# Variants of a minibinder against a DUF3606 domain-containing protein

The target is a DUF3606 domain-containing protein from Alphaproteobacteria.

Target sequence: MYAIKIIPNKRKMDDWFLYRDPDELVVQCWNEKEDAENFMKRLNYDLCEITEDIPESAIRRYNEKRNTVKKD

Starting binder: NSPKSLAIMKRLISEAKRELAKLGASKEAKEGLSFIAGVVDGEFSLRQQKVMSDYVVNKVKSKKEKKILAKYLKLIIKEKNN

Co-folded model of the target and the binder:
Amino acid sequence: MYAIKIIPNKRKMDDWFLYRDPDELVVQCWNEKEDAENFMKRLNYDLCEITEDIPESAIRRYNEKRNTVKKD
Amino acid sequence: NSPKSLAIMKRLISEAKRELAKLGASKEAKEGLSFIAGVVDGEFSLRQQKVMSDYVVNKVKSKKEKKILAKYLKLIIKEKNN
Repeated sequence: MYAIKIIPNKRKMDDWFLYRDPDELVVQCWNEKEDAENFMKRLNYDLCEITEDIPESAIRRYNEKRNTVKKD
Repeated sequence: NSPKSLAIMKRLISEAKRELAKLGASKEAKEGLSFIAGVVDGEFSLRQQKVMSDYVVNKVKSKKEKKILAKYLKLIIKEKNN
């Protein structure tokens, strides 16, 4: 599982937070690294990185939102 | 946080979404609100809250949208850390 790390200041690489879906209001996750990389190219942030270091609660919330939406 | 506190913060998110929608919420404002909602979910450490707070408000160019985001960010962080 992959997410996108947003780093507002390249001089402070330890100061970051995860990209969140603006519609579902959860951390955005991808199963495939390539899909996350392609999405990252479209973002308008100064510095982003792909990460696998995602809290389990964030993954759970993402999966719950996907399951709820797809059940329509 | 308590169930009452969570309900308050969820109501604040809904209010912020409605206020932004009245202005034709920009993409940056919608993203900003999603980051603020991360505070409600408990997905930000105290340091991450500060980093996110400074970045989110400054990324939105509209003065009206900035004021709405800053207002609700302050209210939600206060409630989260109360």

All structures and binding effects here are computed predictions; none is a laboratory measurement.

## Mutant 1: aspartate in place of Ser34, tyrosine in place of Asp41, glutamate in place of Arg47

Binder Ser34 hydrogen-bonds to target Arg20 and Asp21. Binder Asp41 forms salt bridges with target Arg20 and Arg61, as binder Arg47 does with target Asp15. Predicted effect: strongly unfavorable for binding. No reliable complex emerges, plausibly because complementary charges are lost.

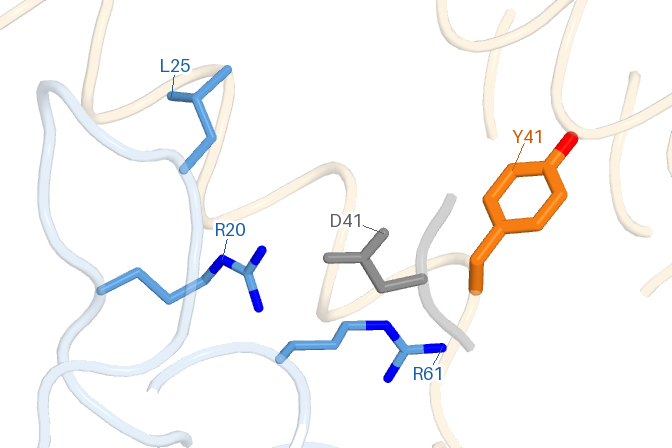
Tyrosine (orange) in place of Asp41 (gray), overlaid on the starting pose, with target Arg20, Leu25 and Arg61 (blue). Each close-up shows one of several predicted models, with close polar atoms joined by dashes; a bond that most other predictions lack is treated as absent in the text.

## Mutant 2: asparagine in place of Tyr55, glycine in place of Lys59

Binder Tyr55 rests against target Pro8, Phe17 and Tyr45; binder Lys59 hydrogen-bonds to the target's Asn44 backbone. Taken alone, this variant is predicted to bind far less tightly than the working design, still the starting sequence. Its placement is uncertain, perhaps for lack of nonpolar contact.

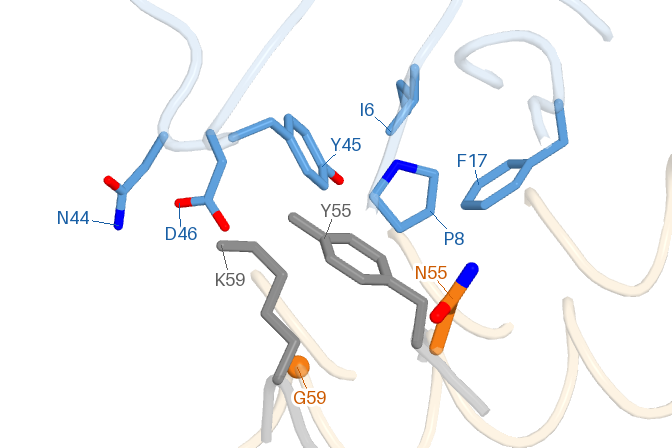
Asparagine and glycine at 55 and 59, overlaid near target Pro8, Phe17 and Asn44.

## Mutant 3: arginine in place of Phe35, glutamine in place of Glu43

Binder Phe35 nestles among target Ile6, Phe17, Tyr19, Arg20 and Tyr45; the binder's loop residue Glu43 pairs with target Arg20 and Arg61. With these changes, modelled association seems to deteriorate sharply. Docking is unresolved; arginine probably suits this largely hydrophobic patch poorly.

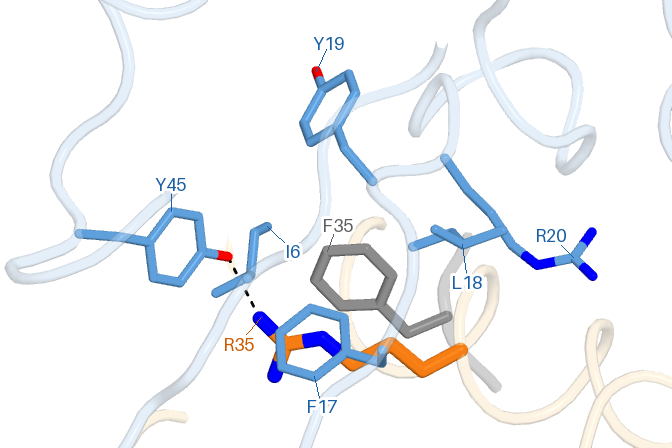
Arginine in place of Phe35, with target Phe17, Tyr19 and Arg20.

## Mutant 4: isoleucine in place of Glu31, phenylalanine in place of Ser34, lysine in place of Val51

Binder Glu31 and Ser34 hydrogen-bond to target Tyr45 and Arg20, respectively; binder Val51 touches target Pro8, Asp15 and Phe17. Computed effect: very unfavorable for binding. Without a trustworthy structure, contacts cannot explain the loss.

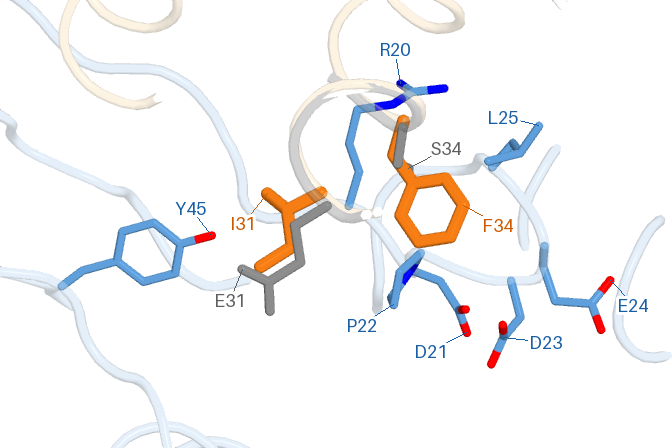
Isoleucine and phenylalanine at 31 and 34, overlaid near target Arg20, Pro22 and Tyr45.

## Mutant 5: tyrosine in place of Gly38, methionine in place of Tyr55

Binder Gly38 grazes target Arg20, while binder Tyr55 covers target Pro8, Phe17 and Tyr45. This variant is expected to bind much more weakly than the working design. No dependable pose results; position 38 may lack room for a ring.

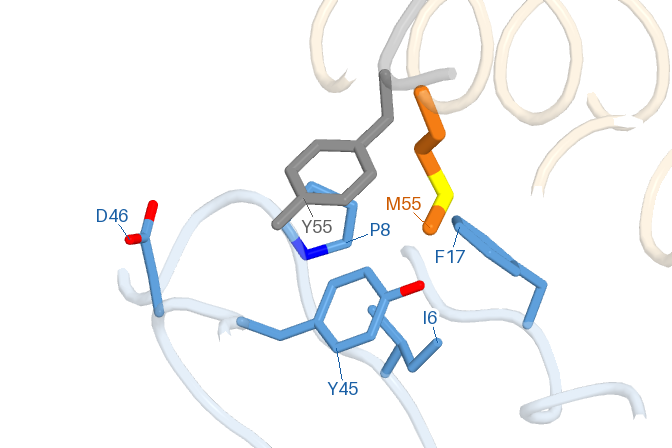
Methionine in place of Tyr55, overlaid near target Pro8, Phe17 and Tyr45.

## Mutant 6: lysine in place of Glu31, glutamine in place of Asp41

Binder Glu31 contacts target Pro22 and Tyr45; binder Asp41 bridges target Arg20 and Arg61. With both acids gone, predicted association deteriorates greatly. The binder has no clear position, possibly because it attracts the arginines less.

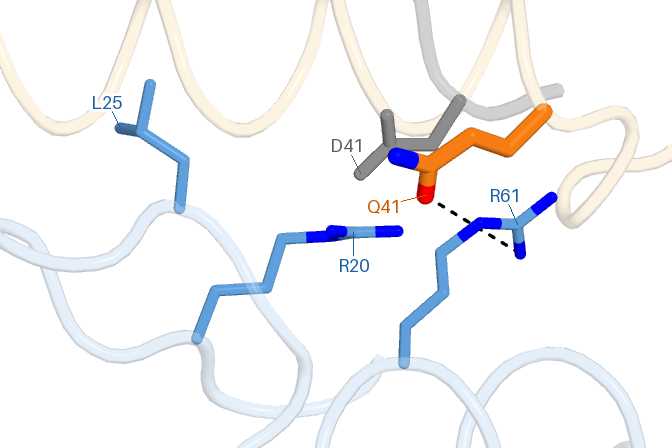
Glutamine in place of Asp41, with target Arg20 and Arg61.

## Mutant 7: valine in place of Tyr55, tryptophan in place of Lys59

Both original residues, on binder helix 3, lean on target Tyr45. Expected effect: strongly unfavorable for binding. The model is too uncertain to show why.

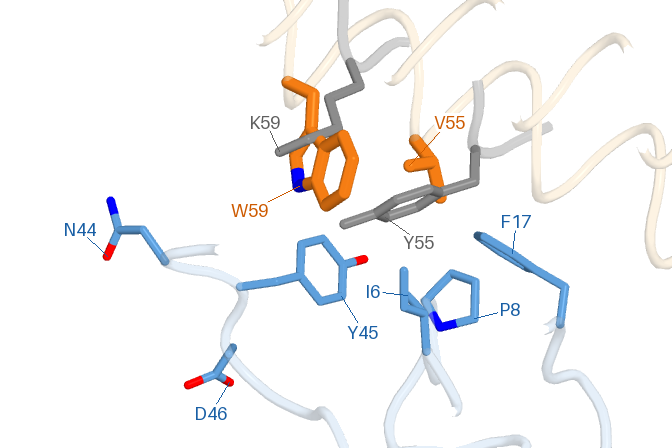
Valine and tryptophan at 55 and 59, with target Pro8, Asn44 and Tyr45.

## Mutant 8: valine in place of both Lys30 and Gln48

Binder Lys30 brushes target Pro22, and binder Gln48 hydrogen-bonds to the target's Trp16 backbone. Taken alone, this variant is computed to bind far less tightly than the working design. No convincing arrangement appears. Valine's side chain cannot hydrogen-bond and favors helices less, and either could matter.

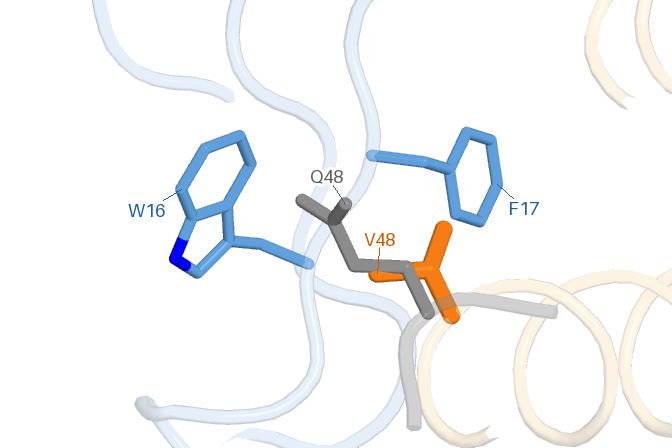
Valine in place of Gln48, with target Trp16 and Phe17.

## Mutant 9: valine in place of Ile13, isoleucine in place of Glu31, serine in place of Val51

Binder Ile13 skims target Leu25, binder Glu31 meets target Pro22 and Tyr45, and binder Val51 touches target Pro8, Asp15 and Phe17. With these changes, modelled association seems to improve greatly, and this becomes the working design.

The pose shifts. Binder Ile31, on helix 2, settles among target Ile6, Phe17, Tyr19, Leu43 and Tyr45, while binder Val13 and Ser51 make only glancing contact. Binder Lys17 and Lys27 gain hydrogen bonds to the target backbone at Asp23 and Leu43. Covering the hydrophobic patch likely helps, but mutant 4 also carries this isoleucine, so the accompanying changes matter.

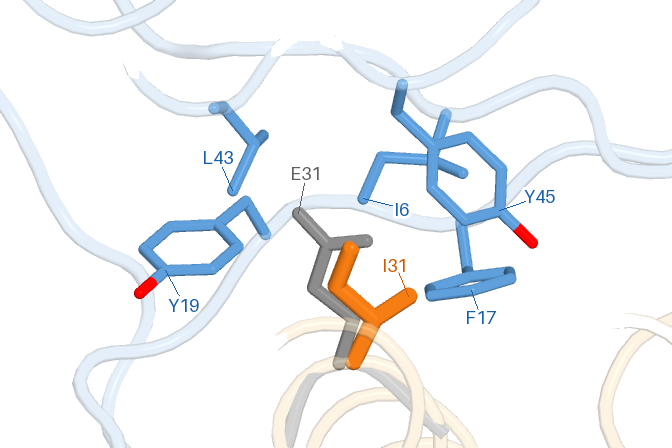
Isoleucine in place of Glu31, with the old binder overlaid on the new pose, near target Phe17, Tyr19 and Tyr45.

## Mutant 10: isoleucine in place of Lys27, tyrosine in place of Ser34, threonine in place of Tyr55

These binder residues hydrogen-bond to target Leu43, Arg20 and Asn9, respectively. Predicted effect: unfavorable for binding. Those bonds disappear, though others form. Binder Tyr34 spreads over target Phe17, Tyr19 and Pro22, while binder Ile31 loses target Tyr19 and Leu43, suggesting that the ring crowds its neighbor.

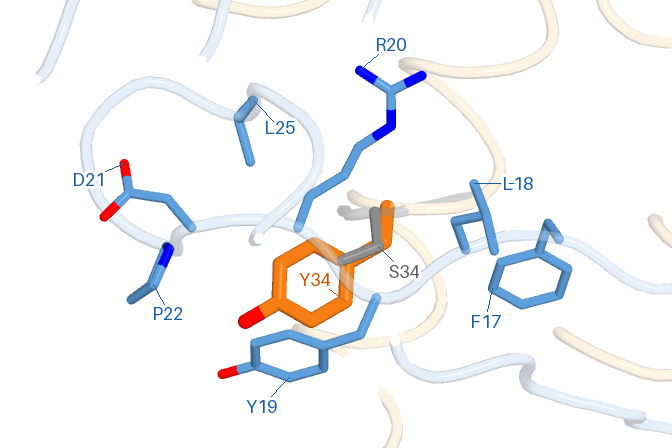
Tyrosine in place of Ser34, with target Phe17, Tyr19 and Arg20.

## Mutant 11: methionine in place of Lys27, glycine in place of Phe35, glutamate in place of Phe44

Binder Lys27 bonds to the target's Leu43 backbone, and both phenylalanines press against target Phe17. This variant is predicted to bind much less tightly than the working design. The replacements scarcely reach the target; losing aromatic cover over its Phe17 is probably costly.

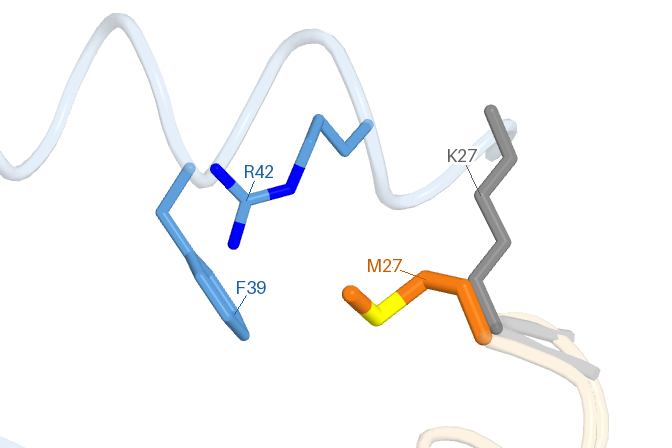
Methionine in place of Lys27, with the old binder overlaid, near target Phe39 and Arg42.

## Mutant 12: glycine in place of Ser34, aspartate in place of Tyr55

Binder Ser34 contacts target Phe17 and Arg20; binder Tyr55 now lies against target Pro8 and Asn9. With this pair, computed association seems to improve, and both changes join the working design.

Binder Asp55 keeps the hydrogen bond to target Asn9 and adds a salt bridge to target Lys12. Binder Ser51 gains hydrogen bonds to target Lys12 and Asp15, while binder Gly34 makes little contact. A better match to this polar target loop may explain the gain, though neither change is tested separately.

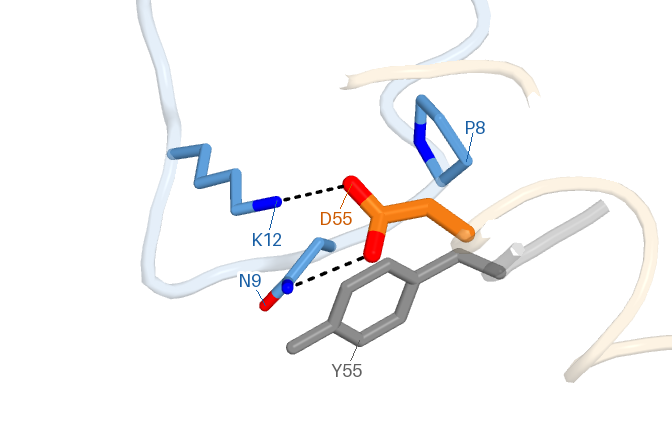
Aspartate in place of Tyr55, with target Pro8, Asn9 and Lys12.

## Mutant 13: phenylalanine in place of Glu43, histidine in place of Gln48

Binder Glu43 pairs with target Arg20; binder Gln48 grazes target Asp14 and Asp15. Modelled effect: unfavorable for binding. The phenylalanine meets target Arg20 and Ala58, and the histidine hydrogen-bonds to target Asp15. These contacts apparently cannot repay the salt bridges lost from binder Glu43 and Arg47.

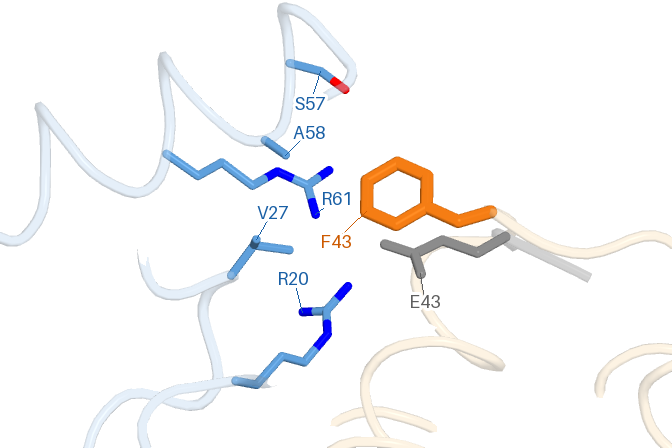
Phenylalanine in place of Glu43, with target Arg20, Ala58 and Arg61.

## Mutant 14: lysine in place of Gly34, arginine in place of Ala37, tyrosine in place of Asp55

Binder Gly34 and Ala37 sit beside target Arg20; binder Asp55 pairs with target Lys12. Taken alone, this variant is expected to bind far more weakly than the working design. Its pose is undetermined. Tyrosine at 55 is tolerated in mutant 9, so repulsion from target Arg20 seems the likelier cause.

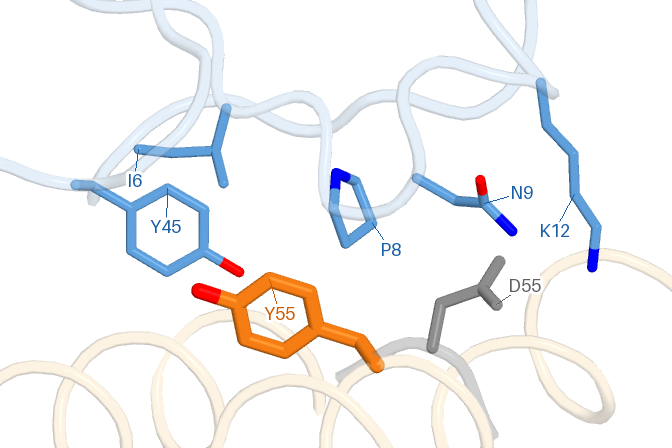
Tyrosine in place of Asp55, overlaid near target Pro8, Asn9 and Lys12.

## Mutant 15: glutamate in place of Ala37, lysine in place of Gly38

Binder Ala37 rests on target Arg20, which binder Gly38 just reaches. With these changes, predicted association deteriorates steeply. The glutamate only brushes target Arg61, and the lysine approaches target Arg20, probably repelling it. Binder Phe44 also loses contact with target Phe17.

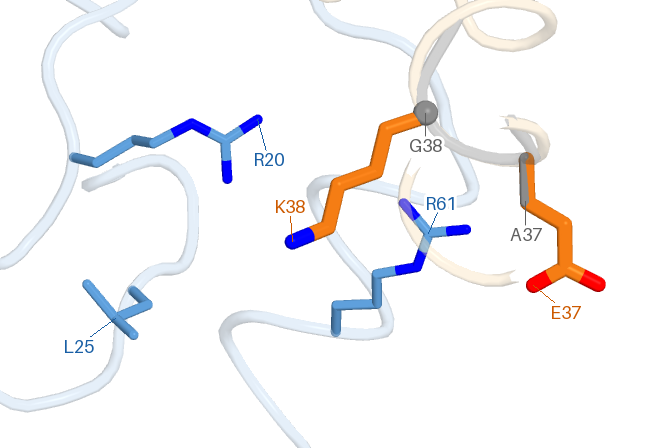
Glutamate and lysine at 37 and 38, with the old binder overlaid, near target Arg20 and Arg61.

## Mutant 16: methionine in place of Gln48, tryptophan in place of Met52

Binder Gln48 skims target Asp14 and Asp15; binder Met52 lies against target Asp15 and Trp16. Computed effect: strongly unfavorable for binding. The tryptophan reaches target Phe17 and hydrogen-bonds to target Asp15, whose salt bridge with binder Arg47 vanishes. The bulkier ring may disrupt that pairing.

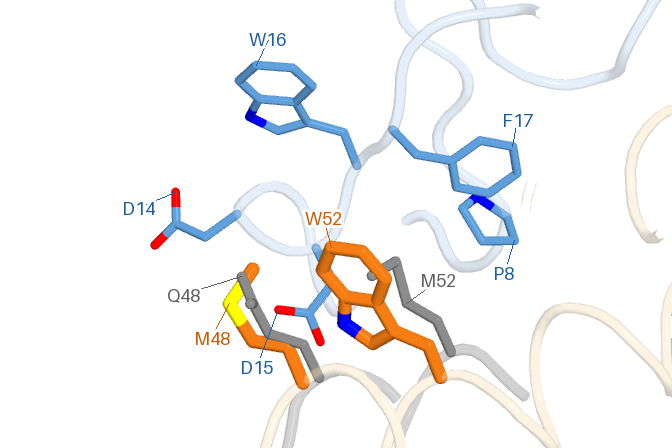
Methionine and tryptophan at 48 and 52, with target Asp15, Trp16 and Phe17.

## Mutant 17: histidine in place of both Lys27 and Gln48, phenylalanine in place of Ile31

Binder Lys27 bonds to the target backbone at Leu43 and Asn44, binder Ile31 fills the hydrophobic patch, and binder Gln48 is peripheral. This variant is predicted to bind less tightly than the working design. Binder His27 keeps only the bond to target Asn44, and binder Phe31 trades target Phe17 for Ile6, suggesting a poorer fit.

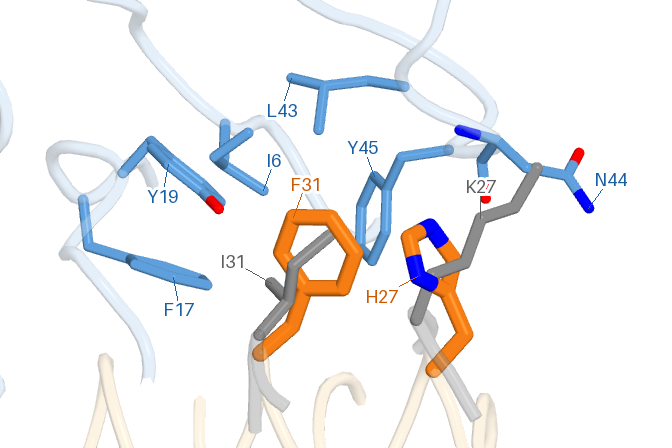
Histidine and phenylalanine at 27 and 31, with target Tyr19, Leu43 and Asn44.

## Mutant 18: proline in place of Leu33, tryptophan in place of Phe35

Binder Leu33 lightly touches target Leu25; binder Phe35 leans on target Phe17. With this pair, modelled association seems to deteriorate severely. No credible complex forms, plausibly because proline distorts helix 2.

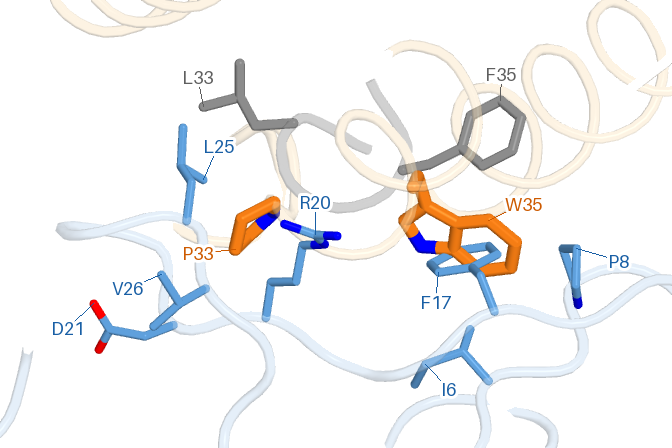
Proline and tryptophan at 33 and 35, overlaid near target Phe17 and Leu25.

## Mutant 19: valine in place of Ile31, tryptophan in place of Phe35

Both binder residues contact target Phe17, and the isoleucine also reaches target Tyr19, Leu43 and Tyr45. Predicted effect: roughly neutral for binding, and the working design stays. The replacements keep these contacts except target Leu43, and gains and losses elsewhere may cancel. Tolerance of tryptophan here points to proline as the problem in mutant 18.

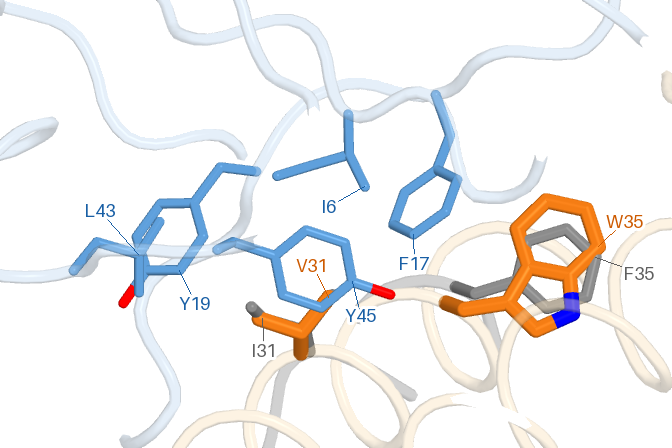
Valine and tryptophan at 31 and 35, with target Phe17, Tyr19 and Tyr45.

## The final design and what the target favors

The best design comes from mutant 12 and carries Val13, Ile31, Gly34, Ser51 and Asp55. It is predicted to bind far better than the start, with a confidently modelled interface.

Final sequence: NSPKSLAIMKRLVSEAKRELAKLGASKEAKIGLGFIAGVVDGEFSLRQQKSMSDDVVNKVKSKKEKKILAKYLKLIIKEKNN

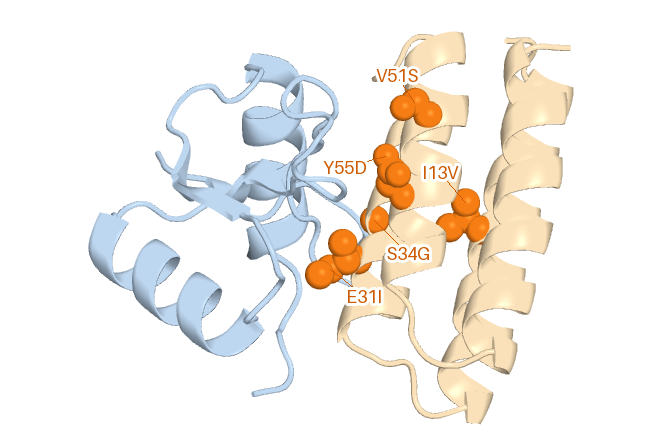
The final complex, with the target pale blue, the binder pale orange and changed side chains as orange spheres.

The predictions favor a hydrophobic center: a branched aliphatic residue at binder position 31 against target Phe17, Tyr19 and Tyr45, with aromatics at binder 35 and 44 beside target Phe17.

Around it, they favor complementary polar groups. These are acids at binder 41 and 43 facing target Arg20 and Arg61, arginine at 47 for target Asp15, and lysine at 27 for the target backbone. In the final pose, serine at 51 and aspartate at 55 suit the target loop around Lys12.

They also favor small residues at binder 34, 37 and 38. They disfavor bulk or positive charge there, proline within helix 2, and trading salt bridges for larger rings. Every mutant combines changes, so these preferences for individual positions remain inferences.